A binder for the transcription antitermination protein NusB from Ferrimicrobium faced a mixed surface at this site. Exposed leucines and a tyrosine lay among glutamates, serines and basic side chains, so the problem was to cover the nonpolar patches without leaving their polar neighbours buried and unpaired.

Target sequence: MTQHRSHVDAIEHSRVLREQVISLLYESLLRKVRPMEALGDKARSYPAFVTERIEAIDQQQAIIEATISENLYDWSLQRLNPVDRSILTLAVWELSFKPDLPTSVIISEAIRLADLLSTEESPKFLNGVLAAVANQCRTKAPVVPS

The starting design was a 65-residue minibinder: QTRIAEILDIHIEQAIEDGIDDARAIERAVARARRELERDFSPTRTERAVRFMRRILRQFRSRRR

The two are predicted to dock like this:
Amino acid sequence: MTQHRSHVDAIEHSRVLREQVISLLYESLLRKVRPMEALGDKARSYPAFVTERIEAIDQQQAIIEATISENLYDWSLQRLNPVDRSILTLAVWELSFKPDLPTSVIISEAIRLADLLSTEESPKFLNGVLAAVANQCRTKAPVVPS
Amino acid sequence: QTRIAEILDIHIEQAIEDGIDDARAIERAVARARRELERDFSPTRTERAVRFMRRILRQFRSRRR
Repeated sequence: MTQHRSHVDAIEHSRVLREQVISLLYESLLRKVRPMEALGDKARSYPAFVTERIEAIDQQQAIIEATISENLYDWSLQRLNPVDRSILTLAVWELSFKPDLPTSVIISEAIRLADLLSTEESPKFLNGVLAAVANQCRTKAPVVPS
Repeated sequence: QTRIAEILDIHIEQAIEDGIDDARAIERAVARARRELERDFSPTRTERAVRFMRRILRQFRSRRR
């Protein structure tokens, strides 16, 4: 396998792991339970990438929800469809607590998930919210014109 | 037209209410969602959405025990 193919495989693996996180967050919203309860007694059957994110998101729900809410124009968290809310929750946690992940990677992966699983309008909407969140917690202002 | 998330939410909630006690119940629910999605979305997007729905329903079923 070439180095290029190994890089592509690592990207695809990371994408599968993010899909697993999203599915657990989605379940927690539908069951109206905490993310750790959705993870349940089968936590050992999930990869560390997944369990670390679910555990941290569970512990930091209030901060994550506040950050999202500060960056929603005229919308409440409760009005977001569950897929978009799940994607935002993961992406905002990564922006806030994973400084080693590049902002562009976090946002592009969120957009890919929205394109696959949500509405046609979701990618543009999430991009706007996540750019604002990144400006709040990673950089003072983006200099790149839209 | 860009309603995958809405279609998924409706079908997942309905399936949980109807019962997902076995794999056949899950696959019947998935088949209903697939038929609706195929009308408006590409095969690639449809199959990704159905895979997500199936994962969710299987997670719900395993939590009941």

All structures and effects on binding described here were computed predictions, not measurements. Each variant was made from the incumbent, the best design up to that point.

## Variant 1

On binder helix 3, arginine 55 was changed to leucine and isoleucine 56 to arginine. Both had rested against target Ser23, and the isoleucine also against Tyr26. The pair was predicted to be harmful. No reliable pose emerged, perhaps because a long, charged side chain could not fill the isoleucine's nonpolar seat.

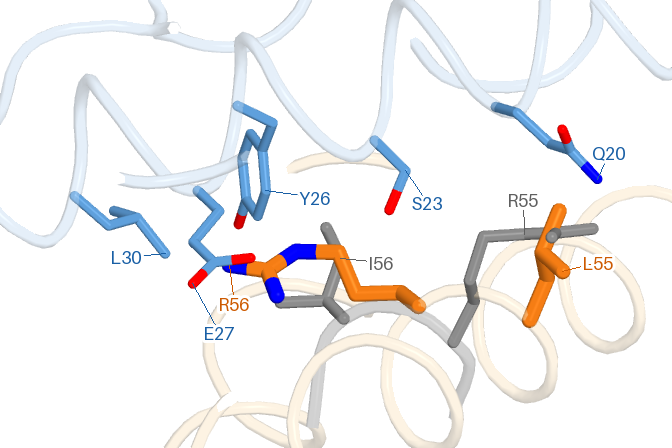
Isoleucine 56 to arginine and arginine 55 to leucine, with old side chains gray, new ones orange, and target residues including Ser23 and Tyr26 blue. The close-ups each come from a single predicted structure, whose polar contacts are dashed; the text goes by what most predictions agree on, which may be fewer bonds.

## Variant 2

The changes were threonine 2 to leucine, alanine 5 to tyrosine and phenylalanine 60 to glutamine. The loop threonine had grazed target Glu120, the helix 1 alanine had met Val83 and Ser118, and the helix 3 phenylalanine had covered Glu27, Leu30 and Arg31. Predicted affinity was lower, and the binder could not be placed with confidence. Crowding at position 5 and loss of the ring at 60 were both plausible causes.

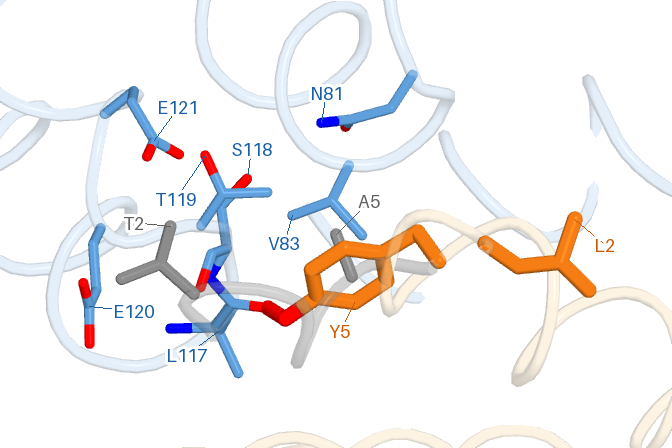
Alanine 5 to tyrosine and threonine 2 to leucine, with target Val83, Ser118 and Glu120.

## Variant 3

Arginine 55 to leucine was paired with serine 62 to glutamate, farther along helix 3. The arginine had contacted target Ser23, while the serine had scarcely reached Lys42. This was predicted to be harmless, and the starting design remained the incumbent. Both replacements kept those contacts. The tolerance for leucine suggested that arginine at 56 had been the liability in variant 1.

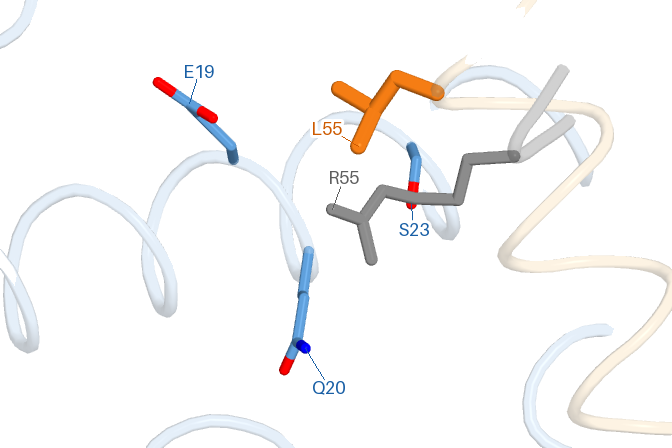
Arginine 55 to leucine, with target Glu19, Gln20 and Ser23.

## Variant 4

This variant combined threonine 2 to asparagine, isoleucine 4 to proline and arginine 63 to serine. The threonine had brushed target Glu120 and the isoleucine had leaned on Leu117. The arginine had formed a salt bridge with target Glu27, close to the like charge of Arg31. Predicted affinity was about the same, and the changes were not kept. Positions 2 and 4 made no lasting contact, while binder Ser63 hydrogen-bonded to target Glu27. Relief of repulsion may have offset the losses.

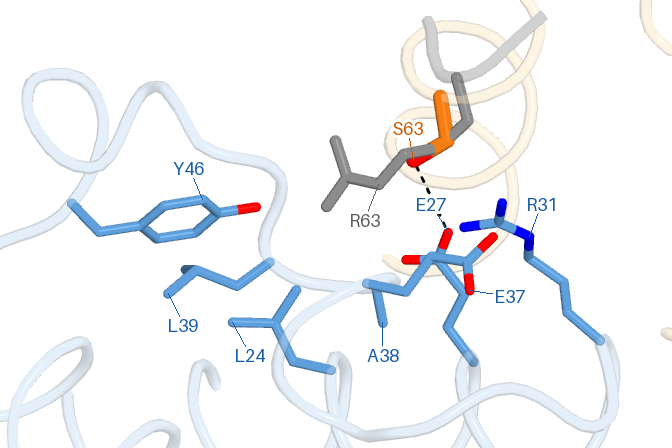
Arginine 63 to serine, with target Glu27, Arg31 and Ala38.

## Variant 5

Phenylalanine 52 to leucine came with serine 62 to leucine. From helix 3, the ring had lain against target Ile22, Ser23, Tyr26 and Leu117, whereas the serine had only skimmed Lys42. The variant scored below the incumbent and gave no dependable pose. Shrinking such a well-surrounded ring seemed the likelier cause.

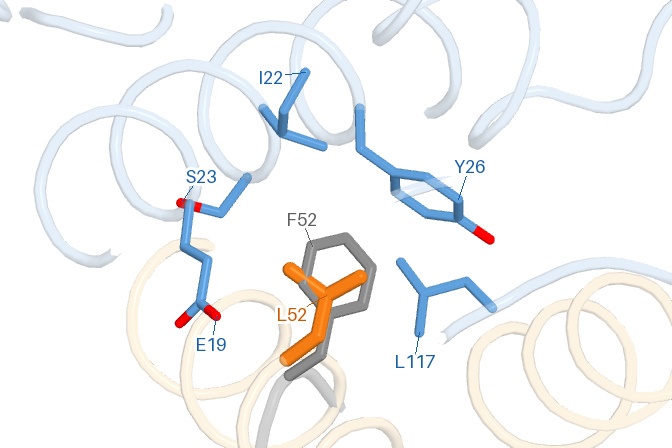
Phenylalanine 52 to leucine, with target Ile22, Tyr26 and Leu117.

## Variant 6

Aspartate 9 was changed to asparagine, glutamate 13 to methionine and phenylalanine 60 to arginine. On helix 1, the aspartate had hydrogen-bonded to target Tyr26 and the glutamate had grazed Leu30. The phenylalanine had covered target Glu27, Leu30 and Arg31. The set was expected to reduce affinity. The pose was uncertain, though a new positive charge beside target Arg31 could have been repelled.

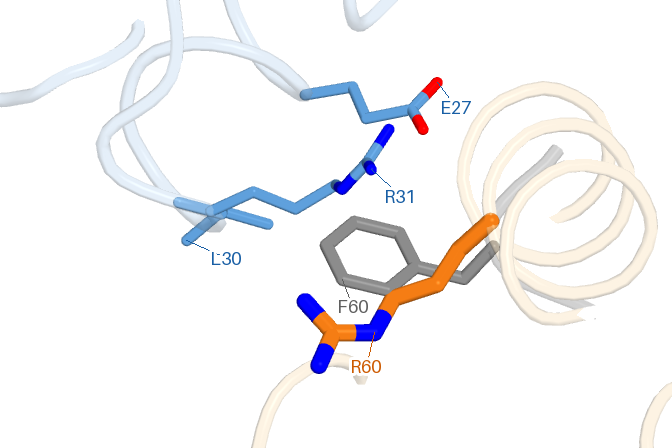
Phenylalanine 60 to arginine, with target Glu27, Leu30 and Arg31.

## Variant 7

Isoleucine 4 to valine trimmed a side chain facing target Leu117, and phenylalanine 60 to tyrosine added a hydroxyl to the ring over Glu27, Leu30 and Arg31. The pair was predicted to be helpful and became part of the incumbent. The valine still reached target Leu117, the tyrosine lay against Arg31, and binder Ile16 gained contact with target Leu30. A ring with a polar tip may have suited this charged edge, but its contribution was not isolated.

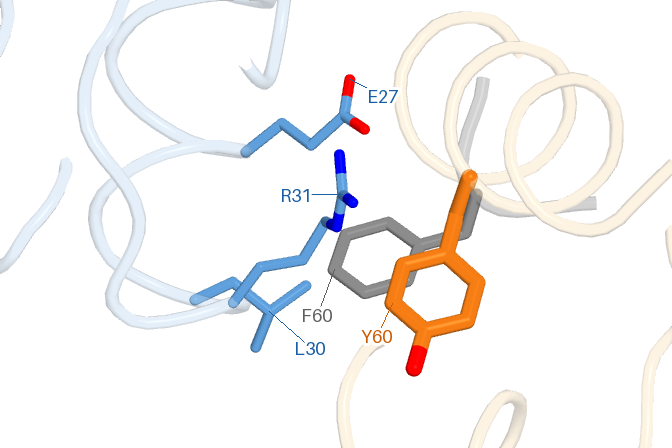
Phenylalanine 60 to tyrosine, with target Glu27, Leu30 and Arg31.

## Variant 8

The changes were alanine 5 to proline, glutamate 13 to leucine and arginine 63 to glycine. The alanine had touched target Val83 and Ser118 and shared a backbone hydrogen bond with Leu117. The glutamate had brushed target Leu30, and the arginine had bonded to the backbone of Ala38 and Leu39 while pressed against Arg31. Predicted affinity was far higher, and all three were carried forward.

The proline nestled against target Asn81, Ser118 and Thr119, the leucine only grazed Leu30, and the glycine made no stable contact. Elsewhere, binder Ile12 reached target Leu30, and binder Arg55 took over from binder Arg51 in a salt bridge with target Glu19. Proline is often tolerated near the start of a helix, and its fit against the target loop may have combined with reduced repulsion at position 63.

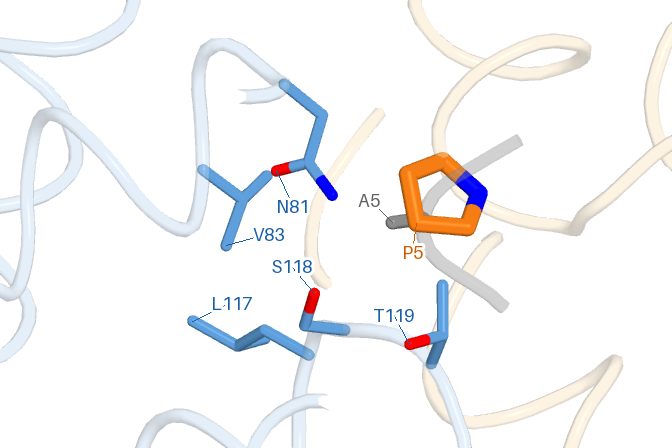
Alanine 5 to proline, with target Asn81, Ser118 and Thr119.

## Variant 9

Isoleucine 16 to tyrosine, on helix 1, accompanied isoleucine 56 to valine. The first had hardly reached target Arg31, and the second had sat on Ser23 and Tyr26. The variant scored far above the incumbent and replaced it. The tyrosine lay across target Leu30 and Arg31, the valine kept its predecessor's partners, and binder Gln59 regained a hydrogen bond to target Ser23. The ring probably added useful coverage, although the smaller valine might also have let helix 3 settle.

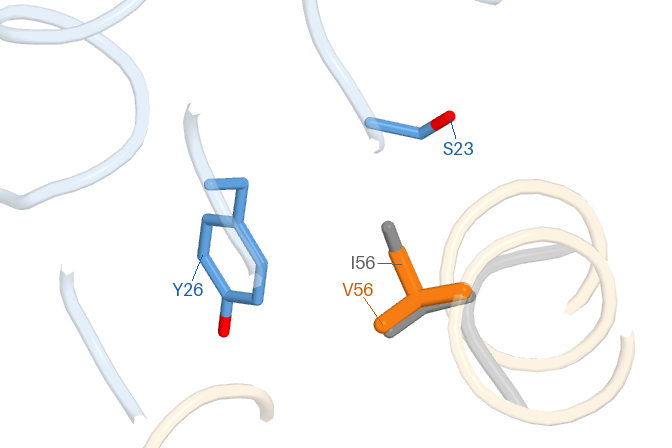
Isoleucine 56 to valine, with target Ser23 and Tyr26.

## Variant 10

Tyrosine 16 was changed to phenylalanine, arginine 55 to tyrosine and serine 62 to alanine. The tyrosine had covered target Leu30 and Arg31, the arginine had paired with Glu19, and the serine had skimmed Lys42. The combination was predicted to be very harmful. Position 16 kept its contacts, but the salt bridge vanished and binder Gln59 lost hydrogen bonds to target Glu27 and the Ser23 backbone. These polar losses offered the likeliest explanation.

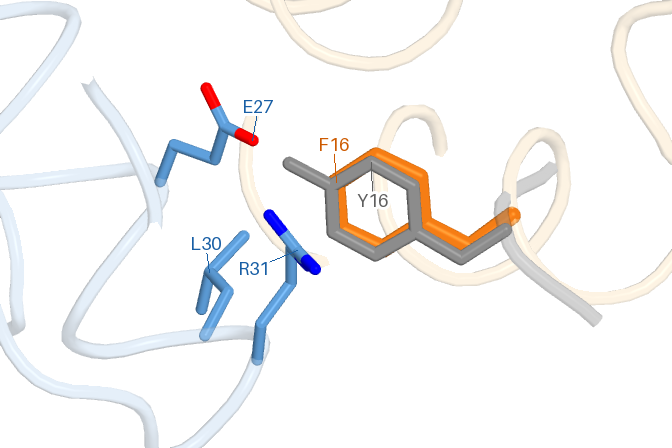
Tyrosine 16 to phenylalanine, with target Glu27, Leu30 and Arg31.

## Variant 11

This variant carried proline 5 to aspartate, tyrosine 16 to histidine and tyrosine 60 to lysine. The proline had met target Ser118 and Thr119, and both tyrosines had contacted Arg31. Predicted affinity was much lower. Without a trustworthy pose the cause stayed open, but all three changes put more polar groups where rings had been packing.

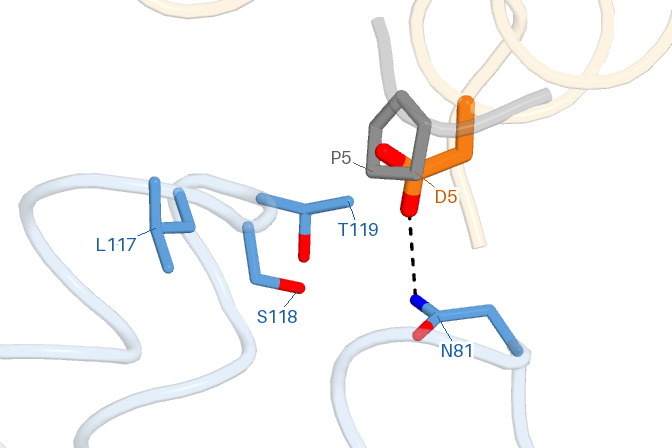
Proline 5 to aspartate, with target Ser118 and Thr119.

## Variant 12

Threonine 2 to asparagine was joined by arginine 55 to asparagine. The threonine had rested on target Thr119, and the arginine had engaged Glu19 and Ser23. The pair was expected to reduce affinity sharply. Position 2 came loose, position 55 barely reached target Glu19, and binder Gln59 lost its hold on target Ser23. A short, neutral amide apparently could not substitute for arginine, whose salt bridge had been absent when variant 3 replaced it harmlessly.

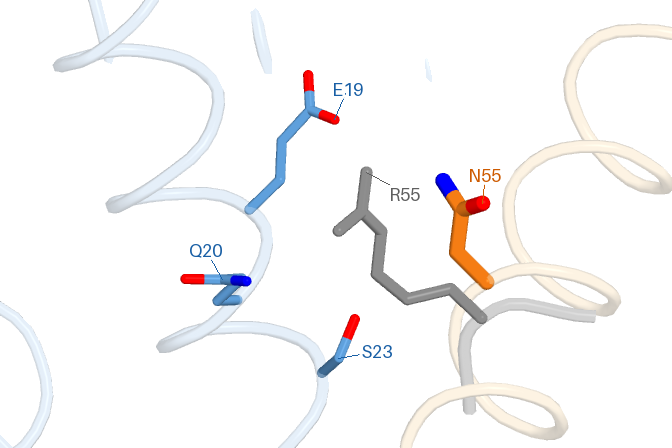
Arginine 55 to asparagine, with target Glu19 and Ser23.

## Variant 13

The changes were leucine 13 to phenylalanine and glutamine 59 to threonine. In the incumbent, the leucine lay on target Leu30, while the helix 3 glutamine hydrogen-bonded to Ser23 and Glu27 and touched Leu24. The variant scored far below the incumbent. Both new residues made only glancing contact. Threonine was probably too short for the glutamine's bonds, and the rigid ring may have fitted less well than leucine.

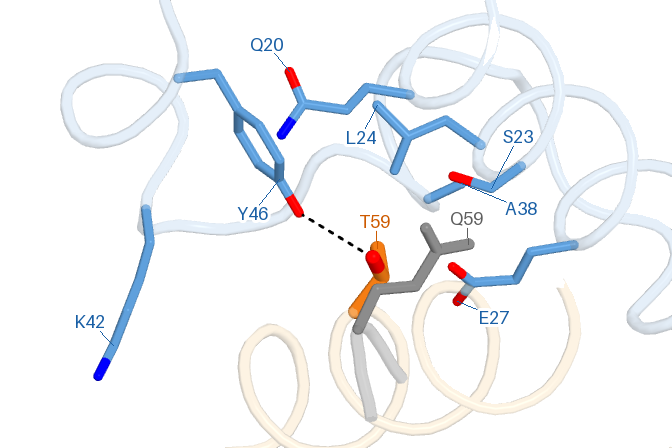
Glutamine 59 to threonine, with target Ser23, Leu24 and Glu27.

## Variant 14

Tyrosine 16 to tryptophan enlarged the ring on target Leu30 and Arg31, and arginine 45 to histidine altered a helix 3 residue that had grazed Ser118. Together they were predicted to be strongly harmful. The tryptophan kept both partners and added target Glu27, while the histidine met Thr119. These contacts did not explain the decline.

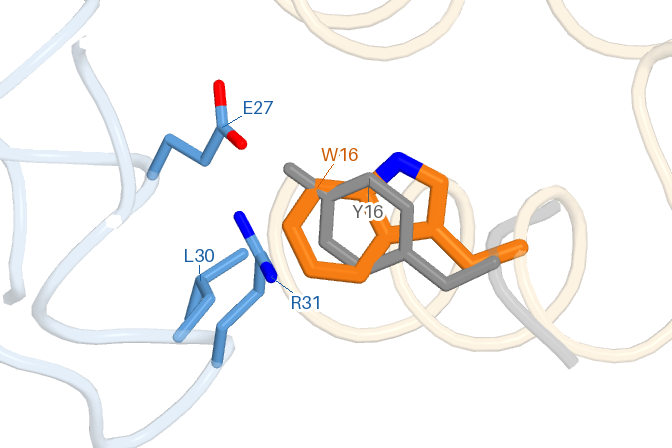
Tyrosine 16 to tryptophan, with target Glu27, Leu30 and Arg31.

## Variant 15

Phenylalanine 52 to leucine was combined with arginine 55 to tyrosine. The phenylalanine had sat among target Ser23, Tyr26 and Leu117, and the arginine had paired with Glu19. Predicted affinity was far lower. In a shifted pose, the leucine traded target Ser23 for Val83, the tyrosine hydrogen-bonded to Glu19, and binder Pro5 left target Ser118 and Thr119. The original pair may have held the helices in register.

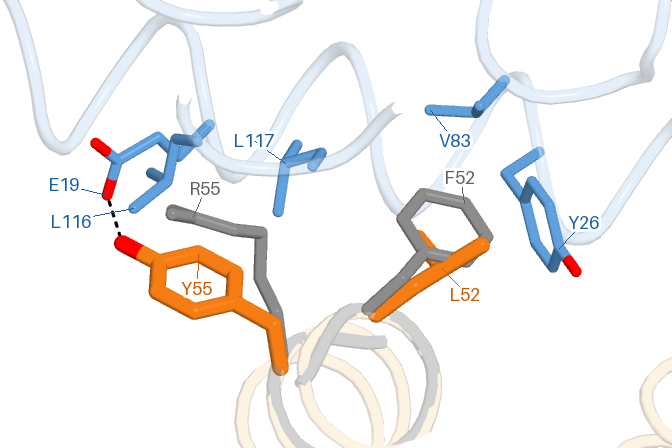
Phenylalanine 52 to leucine and arginine 55 to tyrosine, with the old binder laid onto the new pose beside target Glu19, Tyr26 and Leu117.

## Variant 16

Proline 5 to alanine came with phenylalanine 52 to leucine. The proline had contacted target Ser118 and Thr119, and the phenylalanine Ser23, Tyr26 and Leu117. This was expected to reduce affinity greatly. The binder moved, leaving the alanine just brushing target Asn81 and the leucine again on Tyr26, Val83 and Leu117. The recurrence suggested that leucine seated differently from the ring, though it was never tested alone.

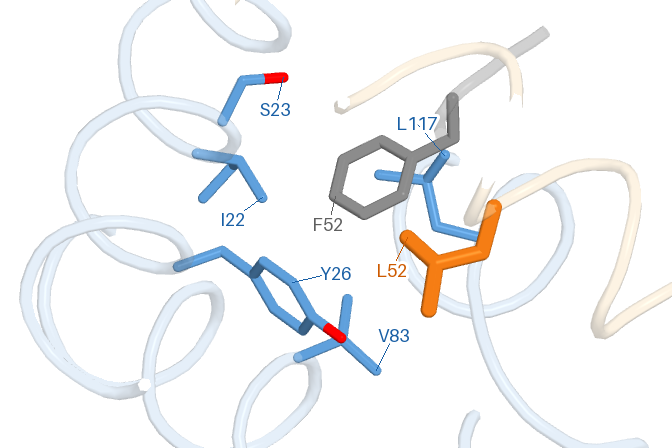
Phenylalanine 52 to leucine, with target Tyr26, Val83 and Leu117.

## Variant 17

Proline 5 was changed to serine, aspartate 9 to phenylalanine and arginine 55 to asparagine. Their target partners had been Ser118 and Thr119, Tyr26 and Pro82, and Glu19 and Ser23, respectively. The variant scored far below the incumbent. As the pose shifted, the serine bonded to the backbone of target Leu117, the phenylalanine met Ser23 and Tyr26, and the asparagine touched Val16. These gains seemingly could not repay the lost salt bridge, the lost bond to target Tyr26 and the thinner coverage of Leu30 and Arg31.

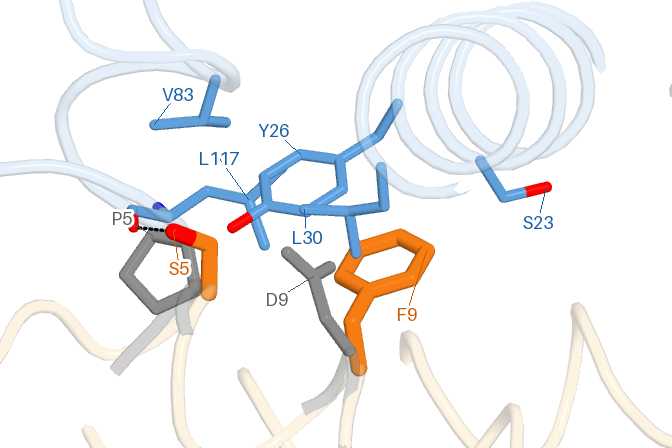
Proline 5 to serine and aspartate 9 to phenylalanine, with the old binder laid onto the new pose beside target Tyr26, Val83 and Leu117.

## Variant 18

Proline 5 to serine and arginine 55 to histidine replaced the proline against target Ser118 and Thr119 and the arginine paired with Glu19. Predicted affinity was much lower. The binder was displaced, with the serine skimming target Asn81 and Pro82 and the histidine touching Glu19 and Leu117 without a salt bridge. Binder Phe52 and Val56 both left target Ser23, possibly because two positioning contacts had gone at once.

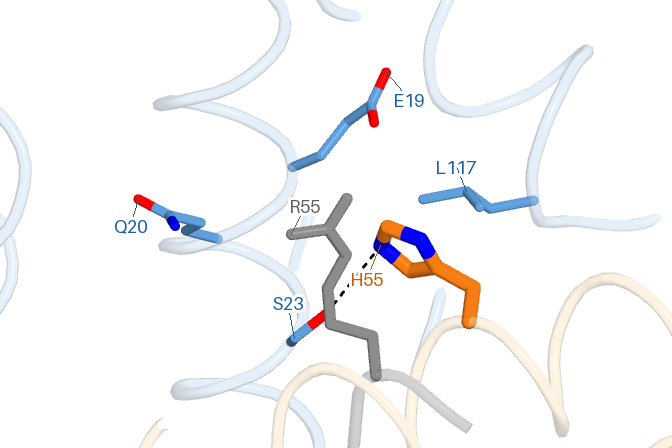
Arginine 55 to histidine, with target Glu19, Ser23 and Leu117.

## The design and its interface

The best design was variant 9, with predicted affinity far above the start: QTRVPEILDIHILQAYEDGIDDARAIERAVARARRELERDFSPTRTERAVRFMRRVLRQYRSGRR

It carried Val4, Pro5, Leu13, Tyr16, Val56, Tyr60 and Gly63, and its interface was modelled with confidence.

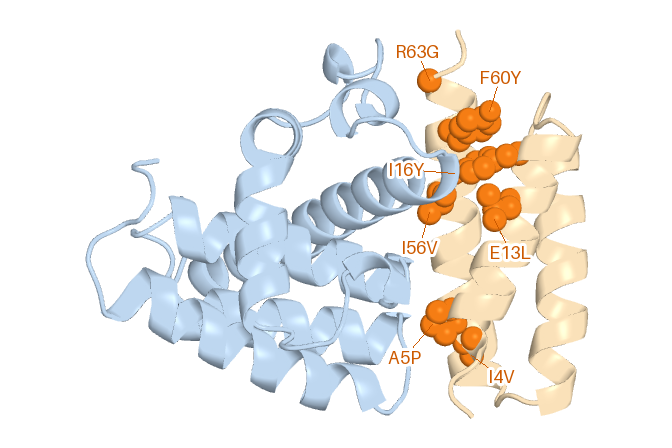
The final complex, with the target pale blue, the binder pale orange and side chains that differ from the start as orange spheres.

The predictions favored a nonpolar centre, with binder Ile12, Phe52 and Val56 gathered around target Tyr26. They supported an aromatic ring at 52 and a compact aliphatic side chain at 56. On one flank, binder Leu13, Tyr16 and Tyr60 covered target Leu30 and Arg31. On the other, binder Pro5 fitted the target loop at Ser118 and Thr119. The favored polar contacts had the reach and charge to suit their partners: binder Asp9 with target Tyr26, binder Arg55 with target Glu19, and binder Gln59 with target Ser23 and Glu27.

The predictions disfavored variants with positive charge at binder position 56 or 60, leucine at 52 or threonine at 59. Once the final arrangement had formed, every variant that replaced binder Pro5, Tyr16 or Arg55 also scored far lower, whereas binder Arg63 appeared dispensable. Because changes always came in groups, these preferences for single positions remained inferences.